# Editing a minibinder against a viral DUF1832 protein

An asparagine sits on a helix of this target, a DUF1832 domain-containing protein from a viral metagenome, with hydrophobic side chains and an exposed strand nearby. Our starting point is a 73-residue minibinder placed against that surface. All structures and effects described here come from computer prediction, and none has been confirmed by experiment.

The target sequence, which may be one domain of the protein: MKLSVLERITLQNLLPAKGSYTNLKLLRVAREALSFTDAEHKVLNFRQEGEGDKTRTVWNIQQLVDKRTNLPIKGESDFIMKMVNANPENYEMRPILEDANINLGEVVTHMIIKELKSLEEKELLDQTLFTLFEKFIVSNQSEPLKIVK

The starting binder: QFYQEIDTNSGAWKRVMKRFMRTHPDVVAVLRDPNASEDEVEEGLEELEEMAAEAGINMGFETRLFYYQLRNQ

Predicted structure:
Amino acid sequence: MKLSVLERITLQNLLPAKGSYTNLKLLRVAREALSFTDAEHKVLNFRQEGEGDKTRTVWNIQQLVDKRTNLPIKGESDFIMKMVNANPENYEMRPILEDANINLGEVVTHMIIKELKSLEEKELLDQTLFTLFEKFIVSNQSEPLKIVK
Amino acid sequence: QFYQEIDTNSGAWKRVMKRFMRTHPDVVAVLRDPNASEDEVEEGLEELEEMAAEAGINMGFETRLFYYQLRNQ
Repeated sequence: MKLSVLERITLQNLLPAKGSYTNLKLLRVAREALSFTDAEHKVLNFRQEGEGDKTRTVWNIQQLVDKRTNLPIKGESDFIMKMVNANPENYEMRPILEDANINLGEVVTHMIIKELKSLEEKELLDQTLFTLFEKFIVSNQSEPLKIVK
Repeated sequence: QFYQEIDTNSGAWKRVMKRFMRTHPDVVAVLRDPNASEDEVEEGLEELEEMAAEAGINMGFETRLFYYQLRNQ
């Protein structure tokens, strides 16, 4: 399943903290699969900004790339804008990290589906949970129009 | 748009982390140790996650981010 950075973060915080021994082992594997590697951490650059109760976690999502070298451009914002404006065809915005293809396994996938259905029933879906609901429930339906209970 | 953000539940997170560092300094030492085994690290992270769950919060991402930051000081 292809997951964005925000979806991976949301899923890490959606997984249950308690369960049987067997389920906790599967959850450990799933958390590791959702977690960011050292290489991903270096490019995403997760950081805390703000103070006290207004602290937020921030990360990079896009960078400007020179299409001729395939290398990101570094420097002052004004200088970079001047370069791009002079030759806009040489540059493009690219994501820092592509969506990751992650396999959570059938048991953990079922746990996530159960939690998403519970949140939907309580009218607690937000926009991120909405995309996850579509990926895990709507796109994963295999039954025909007729309902099986 | 060059960056994205989330609200980190910073008040609840800070309370759990302060309590964890005070009550489990031996586990924090294991999490800082680059030579600690995967099993030792996972046990330590599970203790932190359990403490957060007892406080009524699920902090899976924040726990893993804390571990990465602790290891790369």

That asparagine is Asn13. In the starting model, the binder meets it with a loop and the beginning of its fourth helix, which continues past the target's Phe46 to Asp38 and His41. The binder's N-terminal strand pairs with the target's backbone at Thr57, Trp59 and Ile61, while its third helix faces the target's Arg28. Each candidate is made from the running best and compared with it, and edits always refer to binder positions.

1. With E62Q, the modelled interface improves. Glu62, on the binder's fourth helix, hydrogen bonds to the target's Asn13, whereas the glutamine only grazes it. The binder's Gln69 also loses its hydrogen bond to the target's Gln48, so the contacts do not explain the gain. One possibility is that a neutral amide of the same length is easier to shield from water than a charged carboxylate. This candidate becomes the running best.

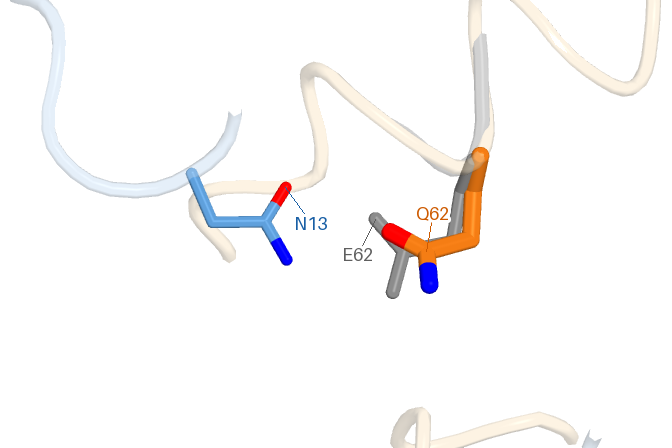
E62Q beside the target's Asn13, with the old side chain in gray, the new one in orange and target residues in blue. The close-ups each come from a single predicted structure, whose polar contacts are dashed; the discussion ignores those that don't recur across predictions.

2. Under the pair E43M/F61I, the modelled interface deteriorates sharply. Phe61, on the fourth helix, nestles among the target's Ile9, Gln12, Phe36, Phe46 and Thr57. Isoleucine keeps the backbone hydrogen bond to Asn13, but of those neighbours it reaches only Ile9 and Phe36. On the third helix, Glu43 merely brushes the target's Arg28, and methionine makes no lasting contact. A poorly filled pocket is the likelier cause, although the two edits are not separated here. Both are dropped.

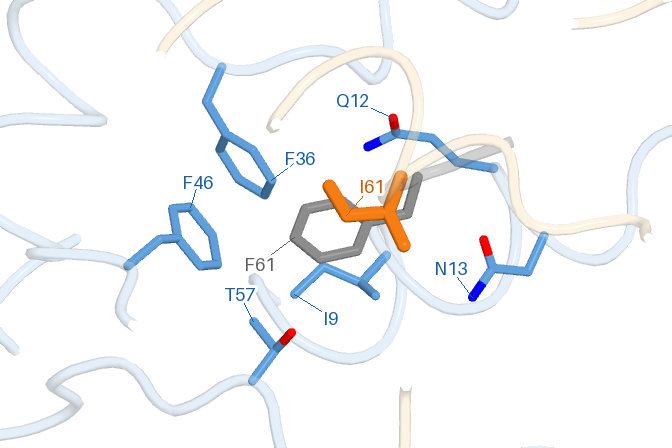
F61I among the target's Ile9, Gln12, Asn13, Phe36, Phe46 and Thr57.

3. Y68R leaves the modelled interface essentially unchanged. Further along the fourth helix, Tyr68 rests against the target's Asp38 and His41. Arginine stays against His41 and forms a salt bridge with Asp38, but the binder's Arg71 loses its own bridge to that aspartate. One charge pair may simply be replacing another, and the running best keeps its tyrosine.

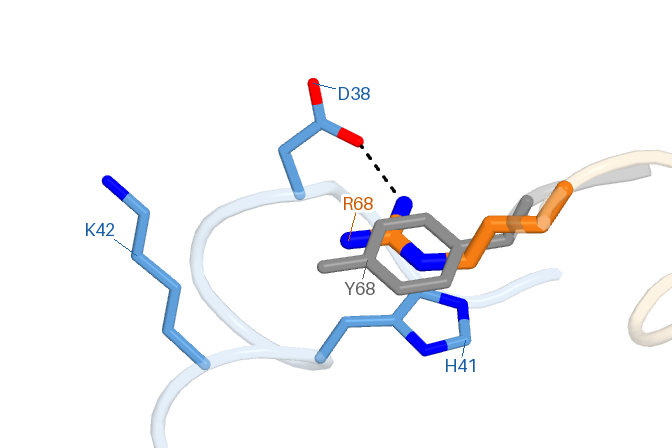
Y68R with the target's Asp38, His41 and Lys42.

4. The next edit is Q62S, and the modelled interface deteriorates. Gln62 has only a light touch on the target's Asn13, and the shorter serine loses even that. The difference in contacts is small, but it suggests that a polar group here needs enough reach to be useful. Gln62 stays.

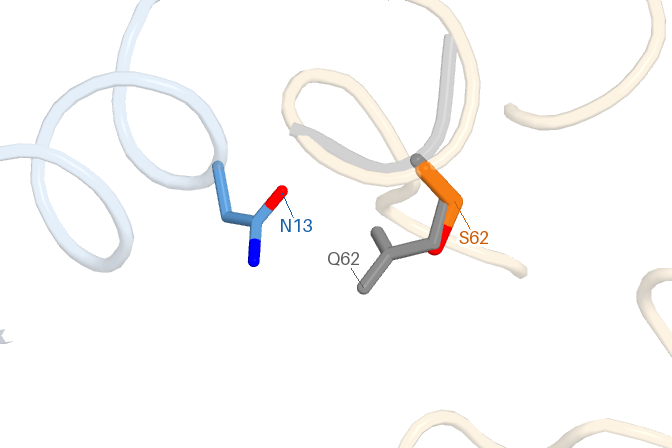
Q62S next to the target's Asn13.

5. When E5K/M17R goes in, the modelled interface improves. Glu5, on the binder's strand, lies against the target's Arg56 and Val58 and forms a salt bridge with Arg56. Lysine still lies against both and finds a different partner in the target's Glu49, despite bringing a positive charge close to Arg56. Position 17, on the first helix, has no consistent contact with the target as either methionine or arginine. The new charge pair may help, but neither edit is tested alone, so the credit is shared. Both join the running best.

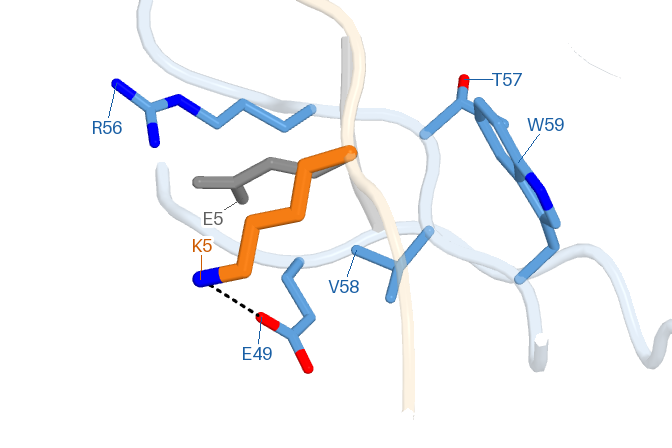
E5K with the target's Glu49 and the stretch from Arg56 to Trp59.

6. K5R/R64M makes the modelled interface deteriorate substantially. Arginine at position 5 keeps the contacts with the target's Arg56 and Val58 but misses Glu49, leaving the like charges without a compensating bridge. On the fourth helix, Arg64 skims the target's Gln12, Arg31, Glu32 and Ser35, while methionine settles against Ser35 alone. Salt bridges from the binder's Asp39 to the target's Arg28, and from its Arg71 to the target's Asp38, also vanish. Either edit could be responsible, and neither is kept.

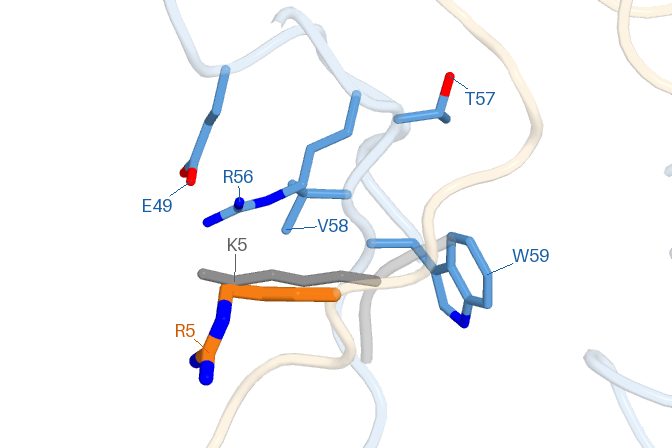
K5R with the target's Glu49, Arg56, Thr57, Val58 and Trp59.

7. After N72H, the modelled interface holds about level. Asn72, near the binder's C-terminus, makes no regular contact, and histidine only just reaches the target's Asp38. Elsewhere, the backbone of the binder's Gly11 gains a hydrogen bond to the target's Asp53, and the Arg71 bridge to Asp38 disappears. This position seems too peripheral for the swap to matter, and the edit is left behind.

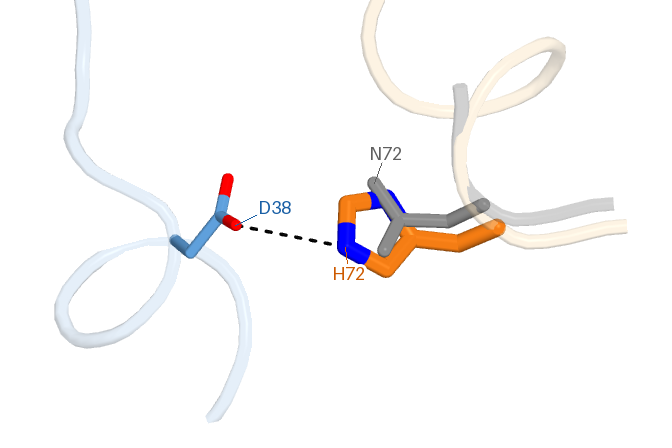
N72H near the target's Asp38.

8. With I6Q, the modelled interface deteriorates by a wide margin. The binder's Ile6 pairs its backbone with the target's Thr57 and presses its side chain against Thr57 and Trp59. Glutamine preserves the pairing and the Trp59 contact but no longer sits against Thr57. Isoleucine is hydrophobic and branches close to the backbone, which suits a strand, so a flexible polar replacement probably weakens both the packing and the strand itself. Ile6 is retained.

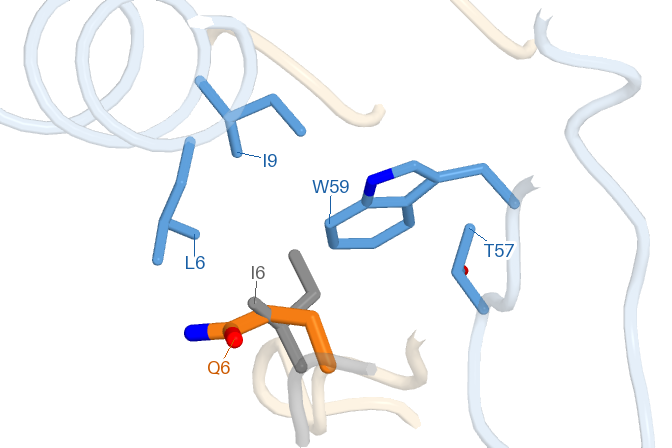
I6Q with the target's Leu6, Ile9, Thr57 and Trp59.

9. The modelled interface deteriorates with L65N. Leu65 sits one helical turn past the binder's Phe61 and leans on the target's Phe46. Asparagine makes only glancing contact with Phe46 and His41, and its polar amide is presumably a poorer cover for an aromatic ring. A new salt bridge between the binder's Arg15 and the target's Asp53 is not enough to compensate, so leucine remains.

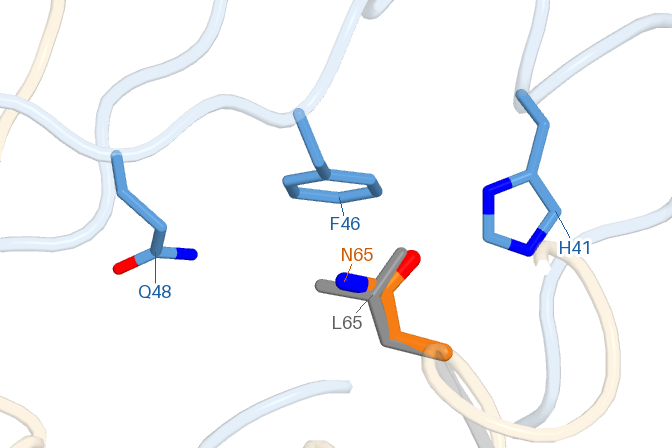
L65N with the target's His41, Phe46 and Gln48.

10. G60S follows, and the modelled interface deteriorates. Gly60, at the start of the fourth helix, hydrogen bonds through its backbone to the target's Asn13. Serine keeps that bond, adds another to the target's Arg31 and rests against Gln12, so the local contacts do not account for the result. The binder's Lys5 and Glu49 do lose their packing against the target's Arg56 and Arg31, respectively, which may mean that even a small side chain here nudges the binder out of place. Glycine stays.

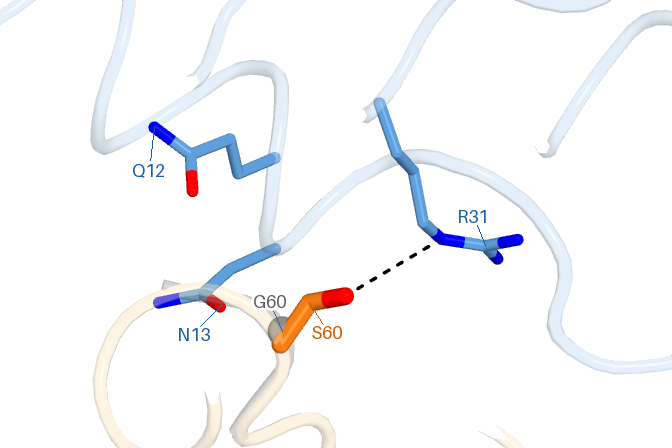
G60S with the target's Gln12, Asn13 and Arg31.

11. E38R makes no real difference to the modelled interface. The binder's Glu38, on the third helix, lies near the target's Glu32, and arginine turns that like-charge pairing into a salt bridge. It looks like a textbook repair, but charge pairs exposed to water often contribute little, which may be the case here. The running best is unchanged.

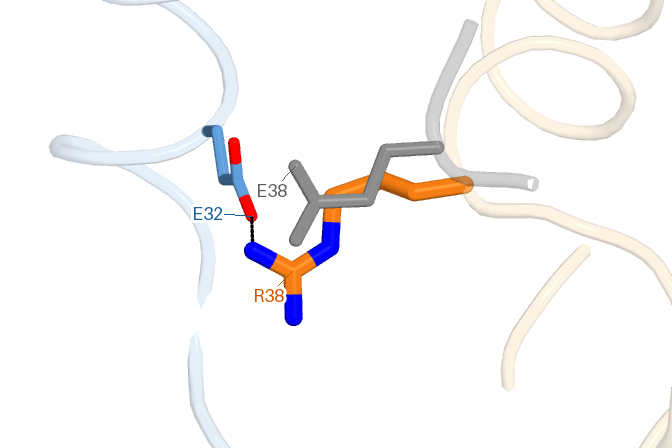
E38R beside the target's Glu32.

12. With E49R, the modelled interface improves. The binder's Glu49, also on the third helix, lies along the target's Arg31 and forms a salt bridge with it. Arginine keeps the packing but puts positive charge next to positive charge, while the binder's Arg64 gains a hydrogen bond to the target's Ser35. Arginines can stack against each other, and the new bond may help, but simple charge matching does not explain this outcome. The edit is carried forward.

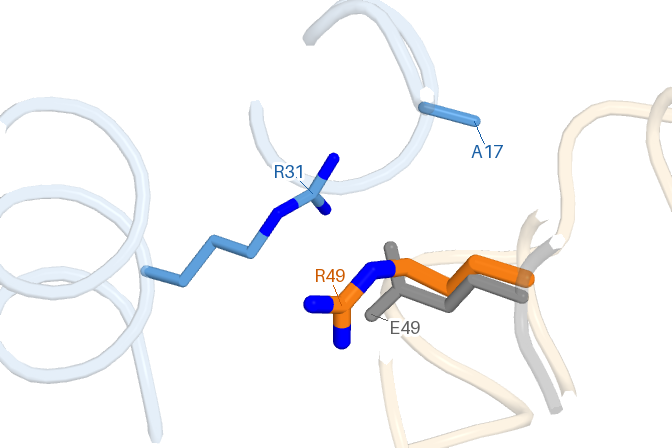
E49R with the target's Ala17 and Arg31.

13. N58F causes the modelled interface to deteriorate steeply. Asn58, in the binder's loop before the fourth helix, sits against the target's Asn13 and hydrogen bonds to the backbone of Asn13 and Leu15. Phenylalanine has no side-chain group for such bonds and lies against the target's Ala17 instead. Contacts shift further away too, with the binder's Ser10 letting go of the target's Asp53 and Thr55. The small amide appears to be an anchor that a bulky ring cannot replace, and it is kept.

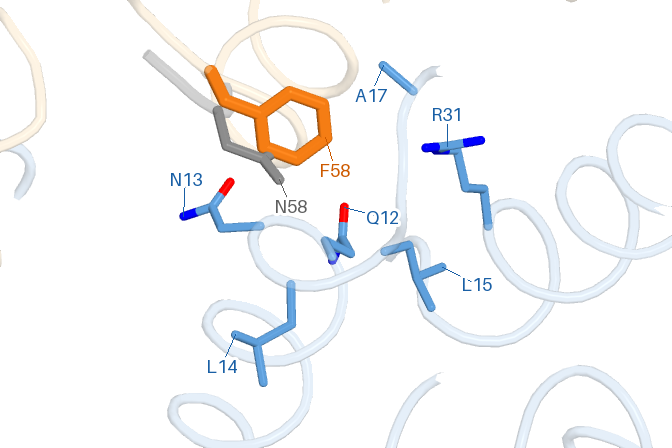
N58F with the target's Gln12 through Leu15, Ala17 and Arg31.

14. Combining Q1W/Q62N, we see the modelled interface deteriorate severely. The binder's N-terminal Gln1 lightly touches the target's Gln62, while tryptophan lands against the target's Ser77. In the running best, the binder's own Gln62 now hydrogen bonds to the target's Asn13, and asparagine, one carbon shorter, has no stable contact. That echoes the serine result, though the tryptophan may also contribute to the loss. Neither edit is adopted.

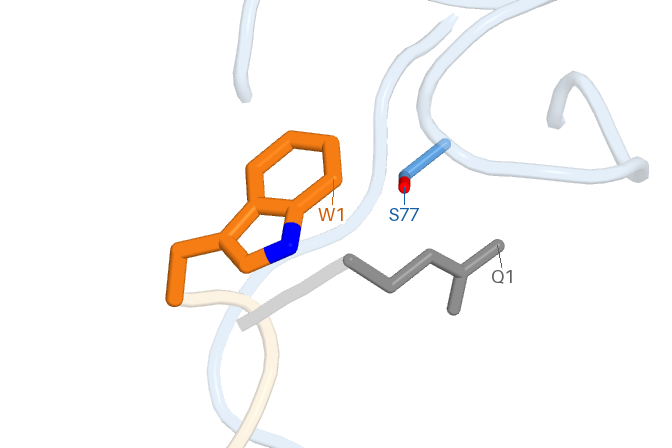
Q1W near the target's Ser77, with the old binder laid onto the new pose.

15. Under N58P, the modelled interface deteriorates. Proline gives up the hydrogen bonds from the binder's Asn58 to the backbone of the target's Asn13 and Leu15, keeping only a faint contact with Asn13. The binder's Gln62 loses its bond to Asn13 as well. The drop is smaller than with phenylalanine, perhaps because proline is compact, but both results point to a need for the amide. Asn58 stays in place.

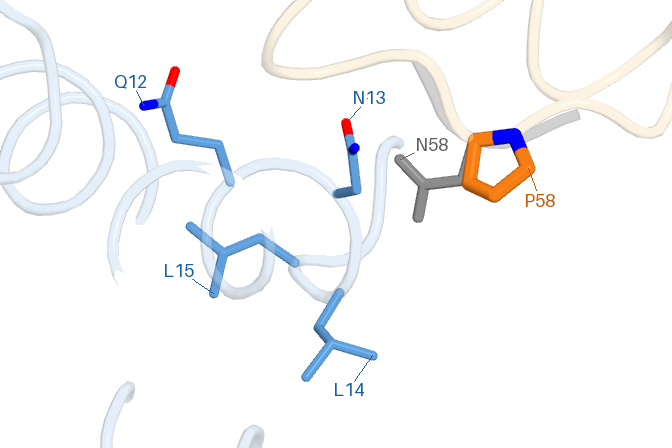
N58P with the target's Gln12, Asn13, Leu14 and Leu15.

16. With F61M, the modelled interface deteriorates drastically. The binder's Phe61 fits against the target's Ile9, Gln12, Phe36 and Phe46, with its backbone bonded to Asn13. For the methionine version, the prediction finds no reliable placement, so its contacts cannot be described. Methionine is hydrophobic too, which suggests, along with the earlier isoleucine candidate, that the pocket favors the broad, rigid shape of a ring. The edit is discarded.

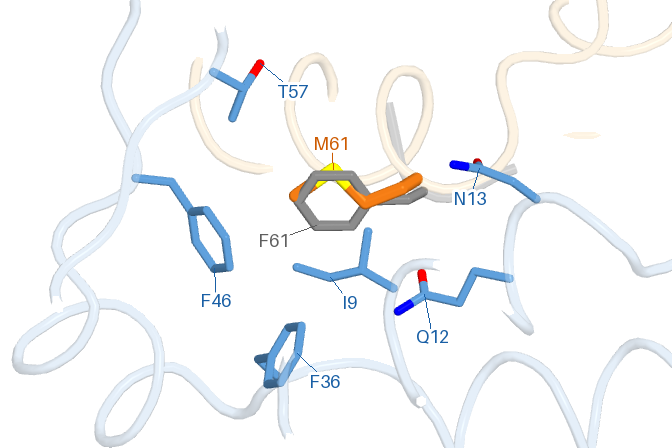
F61M with the target's Ile9, Gln12, Asn13, Phe36, Phe46 and Thr57.

The best design overall is candidate 12, which carries E5K/M17R/E49R/E62Q. Its modelled interface is confidently predicted and greatly improved over the start.

The final binder: QFYQKIDTNSGAWKRVRKRFMRTHPDVVAVLRDPNASEDEVEEGLEELREMAAEAGINMGFQTRLFYYQLRNQ

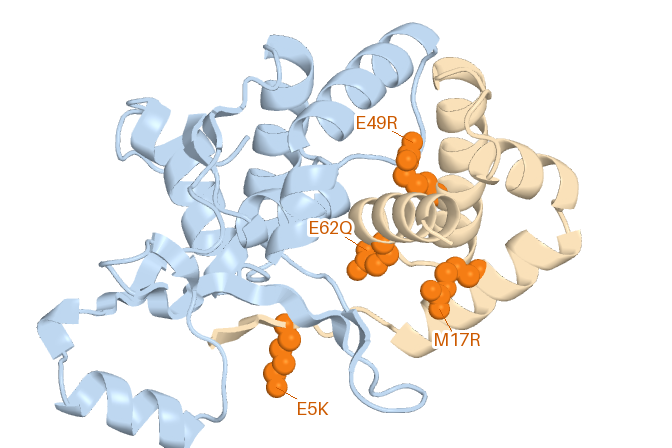
The final complex, with the target in pale blue, the binder in pale orange and side chains that differ from the start as orange spheres.

What does this target want? The predictions favor a binder that surrounds the target's Asn13 with well-placed polar groups: asparagine at binder position 58 to bond to the neighbouring backbone, glycine at 60, and a long, neutral glutamine at 62. Alongside these, they favor phenylalanine at 61 for the pocket lined by the target's Ile9, Phe36 and Phe46, and a hydrophobic residue such as leucine at 65. The binder's strand should pair with the target's, with a branched hydrophobic side chain like Ile6 against Thr57 and Trp59.

Charges around this core are harder to call. The predictions favor arginine at binder position 49, and lysine at 5 together with arginine at 17, although Lys5's bridge to the target's Glu49 is absent from the final model. The swaps tried at binder positions 38, 68 and 72 make little difference, even when they create a salt bridge. The changes to avoid, on this computed evidence, are removing the ring at 61 or the amide at 58, shortening 62, adding a side chain at 60, and putting polar residues at 6 or 65.